# Substitutions in a minibinder against a DUF433 protein

A lone aspartate stood out at the binding site of the target, a bacterial DUF433 domain-containing protein. It was the only acidic residue on a mostly helical surface rich in alanine and leucine.

Target sequence: MAPERVTVHPNQMNGQPCIRGLRMPVATVLAMLADGMTPNEITANFPDLTLGDITAALRYAAEAVSERTETSRLPGKIG

Starting binder: SKKDARKLKAAKGLLNTLKFLAEEESDDEDYKKALKKAAKKYKKAKTADEAIEIAREELSEKNFKFFEAVLRKMASLQ

Co-folded model of the target and the binder:
Amino acid sequence: MAPERVTVHPNQMNGQPCIRGLRMPVATVLAMLADGMTPNEITANFPDLTLGDITAALRYAAEAVSERTETSRLPGKIG
Amino acid sequence: SKKDARKLKAAKGLLNTLKFLAEEESDDEDYKKALKKAAKKYKKAKTADEAIEIAREELSEKNFKFFEAVLRKMASLQ
Repeated sequence: MAPERVTVHPNQMNGQPCIRGLRMPVATVLAMLADGMTPNEITANFPDLTLGDITAALRYAAEAVSERTETSRLPGKIG
Repeated sequence: SKKDARKLKAAKGLLNTLKFLAEEESDDEDYKKALKKAAKKYKKAKTADEAIEIAREELSEKNFKFFEAVLRKMASLQ
């Protein structure tokens, strides 16, 4: 089950997974970490983002990759 | 190569992030020790493959699979 801290809504950021309560895509959090920003730097620059949100983004990314080992099923409510 | 350098940077950033989050949130002392040891070894890694192998050696199979999955997603964004 996806963490509650990451949501997908059709009307939010073109349906991209986002941190709950924010208009920040998971992909944006991952890109900042990949560019070498630390969690402390990220939360300092985005005060509404918590360490738990960063953890949720990482879990979401890992689950998205592992979907190929589970049944691939898209939610019908986005289309 | 530029592609390898970006992947190496992402691998180092991810490992340091996992270490930081584990120190703040985890009670798993073996996991924290593994991340600390891997982070120390990362200072010598010159390629992405070296960084990935360090993570494979130091992390449990489950934790390495998590690391690898996230790194793959990060690399796809670059």

All structures and binding effects here came from computational prediction, not from bench experiments.

The 78-residue binder met the target with its first and fourth helices. Each mutant was made from, and compared with, the best design so far, called the template. Substituted residues always belong to the binder.

## Leu9, Gln18, Val25 and Asp70

Leucine in place of Lys9, glutamine for Leu18, valine for Glu25 and aspartate for Val70 were predicted to be severely detrimental to binding. No reliable complex emerged. Lys9 had hydrogen-bonded to the backbone of target Asp35, and Glu25 to target Thr55, bonds that hydrocarbon side chains cannot make. Val70 had rested against target Leu58 and Ala62, a poor setting for a charge.

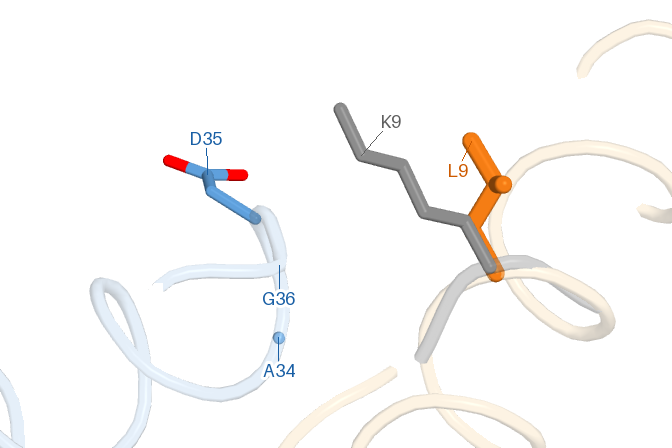
Leucine for Lys9, overlaid on the template's pose near target Ala34, Asp35 and Gly36, with the old side chain gray, the new orange and the target blue. Here and below, any dashes link polar atoms that lie close in one sampled model; the text goes by what most predictions agree on, which may be fewer bonds.

## Asp9, Phe14, Ala70 and Tyr77

Swapping in aspartate for Lys9, phenylalanine for Leu14, alanine for Val70 and tyrosine for Leu77 left a far weaker predicted binder, with no dependable placement. Asp9 may have repelled target Asp35, while alanine offered less nonpolar surface than Val70. The starting design remained the template.

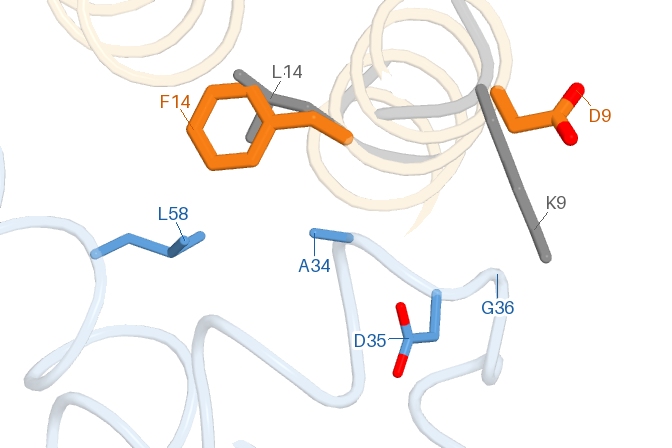
Aspartate for Lys9 and phenylalanine for Leu14, overlaid on the template's pose with target Asp35 and Leu58.

## Gly10, Ile21 and Ile24

With glycine in place of Ala10 and isoleucine in place of both Leu21 and Glu24, predicted affinity fell. Both isoleucines still touched target Leu51, and Gly10 traded packing against target Ala34 for a backbone hydrogen bond to it. Glu25 lost its bond to target Thr55. That loss, or glycine's tendency to loosen helices, may have contributed.

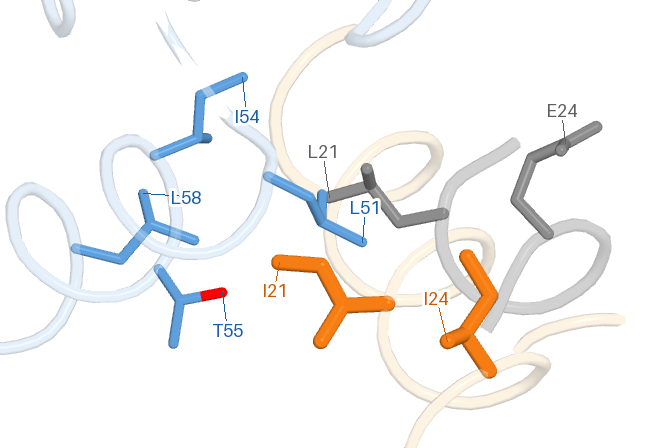
Isoleucine for Leu21 and Glu24, near target Leu51 and Thr55.

## Val9, Met69 and Ile74

Valine for Lys9, methionine for Ala69 and isoleucine for Met74 were, in short, predicted to be much worse. The binding mode became uncertain. Met74 had lain across target Leu30, Leu33 and Ala34, where a shorter, branched side chain might fit poorly, but Lys9's hydrogen bond was also forfeited.

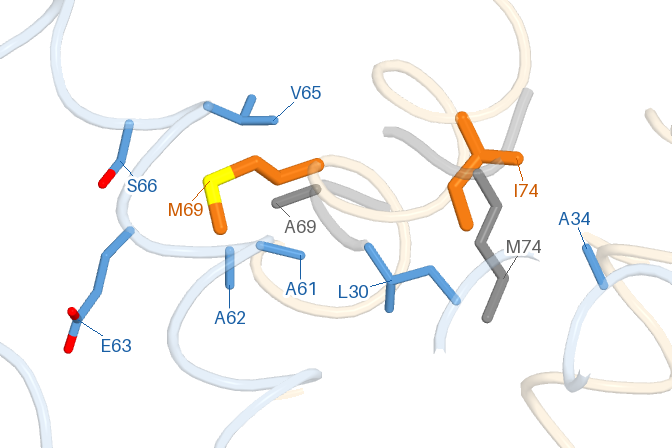
Isoleucine for Met74 and methionine for Ala69, overlaid on the template's pose with target Leu30, Ala34, Ala62 and Val65.

## Met10, Ile21 and Val69

Benchmarked against the template, the mutant with methionine for Ala10, isoleucine for Leu21 and valine for Ala69 ranked lower for predicted binding. Met10 kept the contact with target Ala34, and Ile21 added one with target Thr55. Along the fourth helix, however, positions 69 and 70 lost target Ala62, Lys73 lost target Ala61, and Met74 lost target Leu30. Valine's extra bulk may have nudged this helix away.

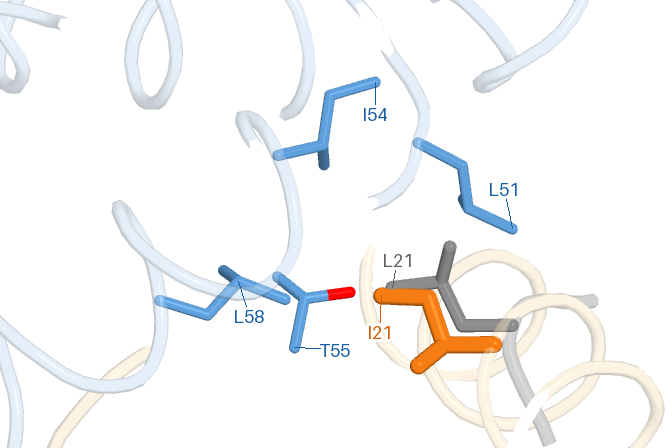
Isoleucine for Leu21, near target Leu51, Ile54, Thr55 and Leu58.

## Asp17, Ile21 and Tyr74

Aspartate in place of Thr17, isoleucine for Leu21 and tyrosine for Met74 were computed to harm binding greatly, leaving no trustworthy complex. Thr17 had nestled against target Leu33 and Pro39, where a carboxylate would probably be costly to bury. Tyrosine's rigid ring may also have fitted less readily than flexible methionine.

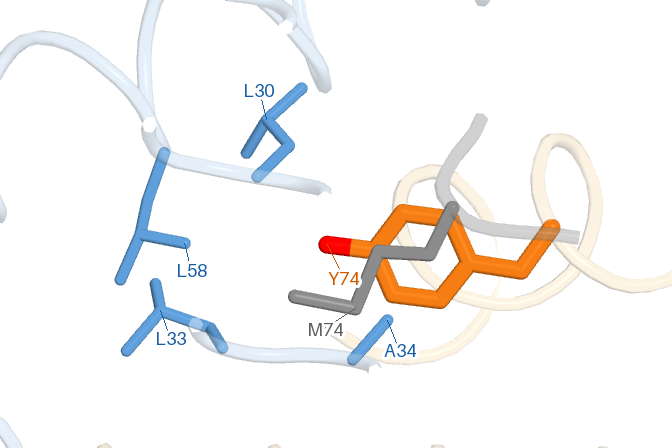
Tyrosine for Met74, overlaid on the template's pose with target Leu30, Leu33 and Ala34.

## Tyr20, Glu21 and Arg25

Swapping in tyrosine for Phe20, glutamate for Leu21 and arginine for Glu25 gave a much weaker modelled binder that found no convincing position. Phe20 and Leu21 had both covered target Leu51, so added polarity there was a plausible liability. Arginine also replaced the hydrogen-bond partner of target Thr55.

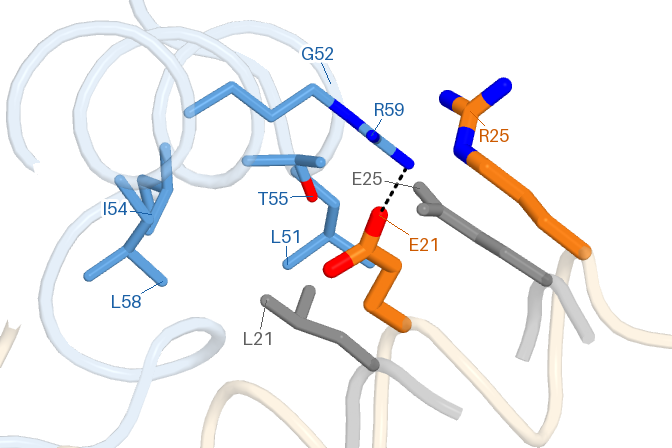
Glutamate for Leu21 and arginine for Glu25, near target Leu51, Thr55 and Arg59.

## Pro2, Lys5 and Glu75

With proline in place of Lys2, lysine for Ala5 and glutamate for Ala75, predicted affinity stayed about where it was. None of these positions made lasting contact with the target before or after, which probably explains the tolerance. The substitutions were not kept.

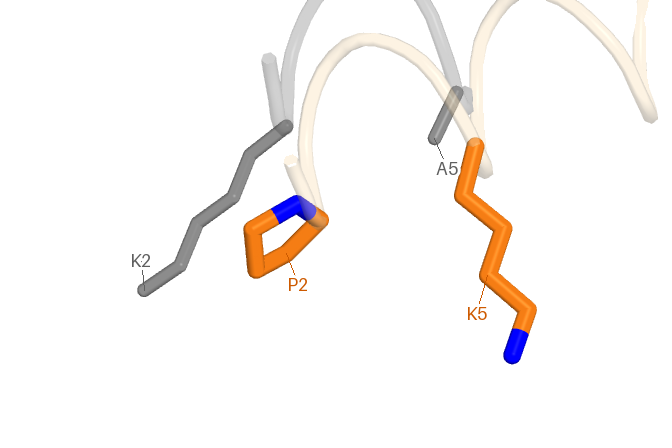
Proline for Lys2 and lysine for Ala5, with no target residue close enough to draw.

## Asn9, Tyr18 and Phe70

The computed verdict on asparagine for Lys9, tyrosine for Leu18 and phenylalanine for Val70 was far worse, with no credible docking. Val70 had contacted target Leu58 and Leu18 had grazed it, so the larger rings may have crowded that spot. Asparagine also lacked lysine's reach and charge.

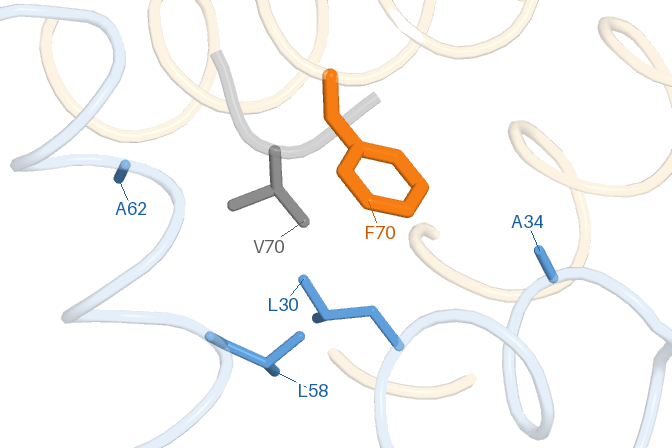
Phenylalanine for Val70, overlaid on the template's pose with target Leu58 and Ala62.

## Leu20, Gln69 and Tyr77

The mutant with leucine in place of Phe20, glutamine for Ala69 and tyrosine for Leu77 ranked far below the template for predicted binding. Its placement was unresolved. Phe20 had spanned target Pro39, Asn40 and Leu51, a lot for leucine to cover. Ala69 and Leu77 had faced nonpolar target residues, which might resist larger, more polar neighbours.

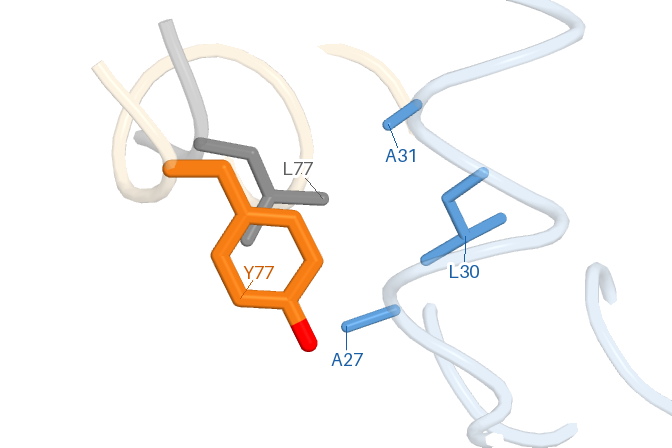
Tyrosine for Leu77, overlaid on the template's pose with target Ala27, Leu30 and Ala31.

## Glu72, Tyr73 and Leu75

Glutamate in place of Arg72, tyrosine for Lys73 and leucine for Ala75 were predicted to benefit binding. Lys73 had packed only against target Ala61, whereas Tyr73 also reached target Leu30 and Val65. Glu72 settled against Val65, which arginine had merely brushed, and Leu75 made no lasting contact. An aromatic ring covering this nonpolar patch was a plausible cause, though it was not tested alone. This mutant became the template.

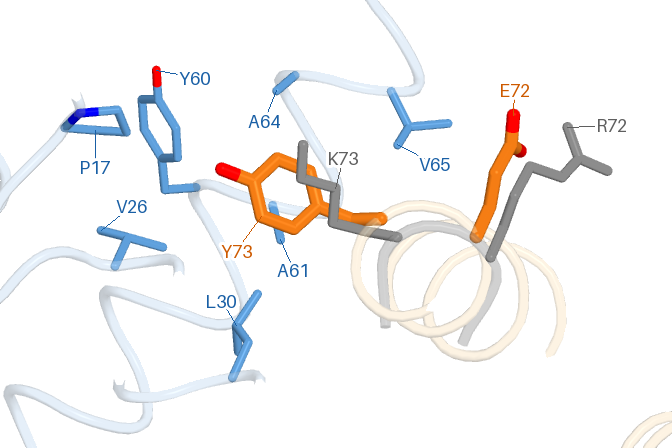
Tyrosine for Lys73 and glutamate for Arg72, near target Leu30, Ala61 and Val65.

## Glu66, Ile69 and Thr73

Swapping in glutamate for Phe66, isoleucine for Ala69 and threonine for Tyr73 left a far weaker predicted binder. Phe66 had covered target Leu58, Arg59 and Ala62, but glutamate retained only Ala62. Thr73 lost target Ala61 and only skimmed target Leu30 and Val65. Gains such as Ile69 reaching target Ser66 apparently could not offset the missing rings and other lost packing, including Val70 against Leu58.

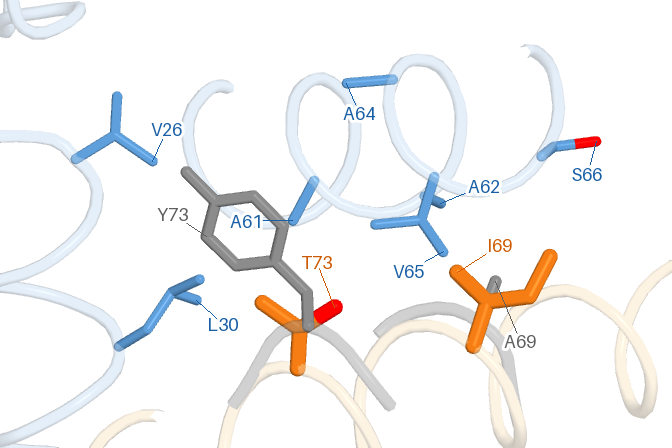
Threonine for Tyr73 and isoleucine for Ala69, near target Leu30, Ala61, Val65 and Ser66.

## Pro2, Ala13 and Gln24

With proline in place of Lys2, alanine for Gly13 and glutamine for Glu24, predicted affinity rose. Pro2 made no steady contact, Ala13 grazed target Gly36 as well as Leu33, and Gln24 stayed against target Leu51. Glu25 gained a hydrogen bond to the backbone of target Gly52, while Ala10 lost target Ala34. Alanine may also have steadied the first helix. All three substitutions entered the template.

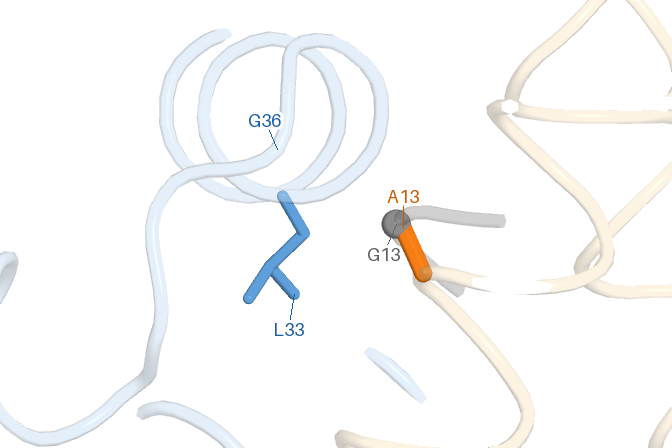
Alanine for Gly13, beside target Leu33 and Gly36.

## Ile21, Glu62 and Asn76

Isoleucine for Leu21, glutamate for Lys62 and asparagine for Ser76 were, in a word, neutral for predicted binding. Ile21 preserved packing against target Leu51, and the other new residues made no lasting contact. Glu25 lost its bonds to target Gly52 and Thr55, suggesting that neither was essential. The template was unchanged.

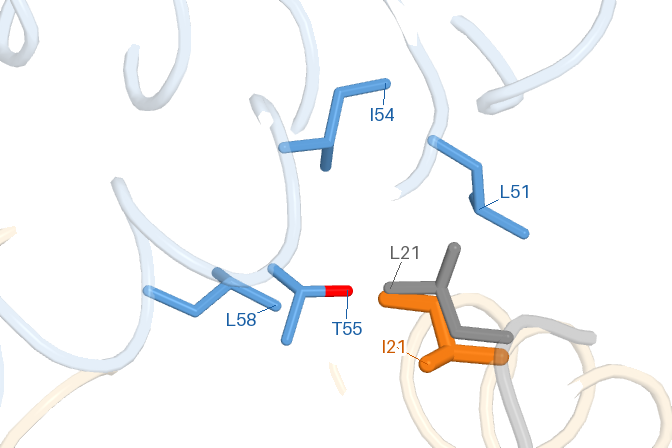
Isoleucine for Leu21, beside target Leu51 and Ile54.

## Ala20, Tyr66 and Asp70

Against the template, the mutant with alanine in place of Phe20, tyrosine for Phe66 and aspartate for Val70 ranked far lower for predicted binding and had no well-defined complex. Alanine removed the ring from target Pro39 and Leu51, while the other substitutions brought polar groups to positions facing target Leu58. Any of these could have been responsible.

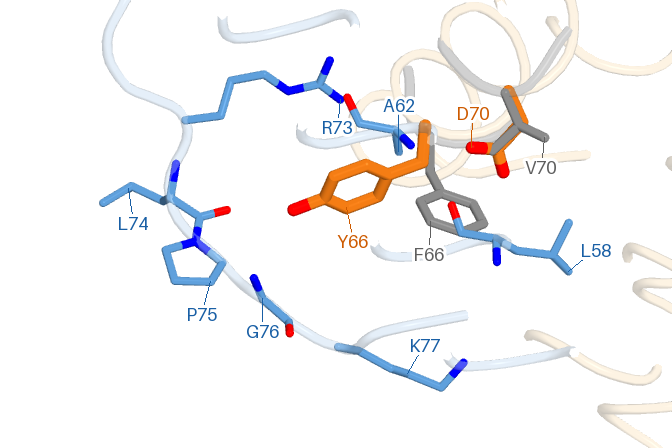
Tyrosine for Phe66 and aspartate for Val70, overlaid on the template's pose with target Leu58 and Ala62.

## Gln42, Glu49, Glu62 and Arg63

Glutamine in place of Tyr42, glutamate for Asp49, glutamate for Lys62 and arginine for Asn63 were expected to help binding. None of these positions held the target steadily before or after, and Glu25 lost its bond to target Gly52, so the contacts did not explain the gain. The substitutions were carried forward.

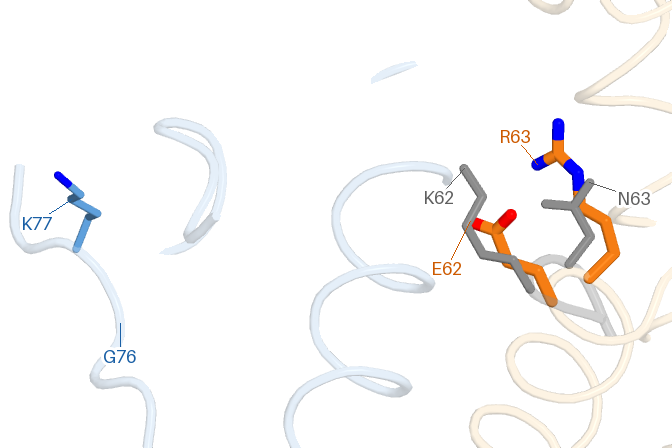
Glutamate for Lys62 and arginine for Asn63, with target Gly76 and Lys77.

## The final design and the target's preferences

That last mutant was the best overall, with a confidently modelled interface and far better predicted binding than the start.

Final binder: SPKDARKLKAAKALLNTLKFLAEQESDDEDYKKALKKAAKKQKKAKTAEEAIEIAREELSEERFKFFEAVLEYMLSLQ

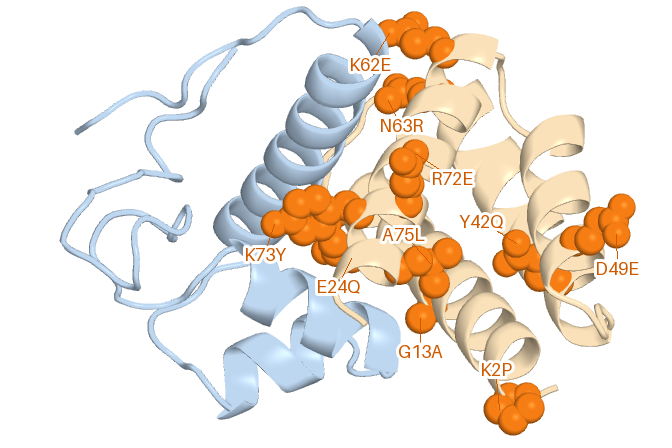
The final complex, with the target pale blue, the binder pale orange and side chains differing from the start as orange spheres.

The predictions favored a largely nonpolar face, although grouped substitutions left individual contributions uncertain. On the binder's first helix, that meant Phe20 over target Pro39 and Leu51, leucine or isoleucine at 21, and uncharged Thr17 against target Leu33. On the fourth, it meant rings at 66 and 73, small Ala69 and Val70 against target Ala62, and Met74 and Leu77 around target Leu30.

Among polar contacts, the predictions favored Lys9, which finally formed a salt bridge with target Asp35 alongside its backbone hydrogen bond. Glu25's bond to target Thr55 seemed more dispensable. They disfavored combinations that replaced Lys9, removed the interface rings, enlarged positions 69 or 70, or put acidic side chains at 17, 21, 66 or 70.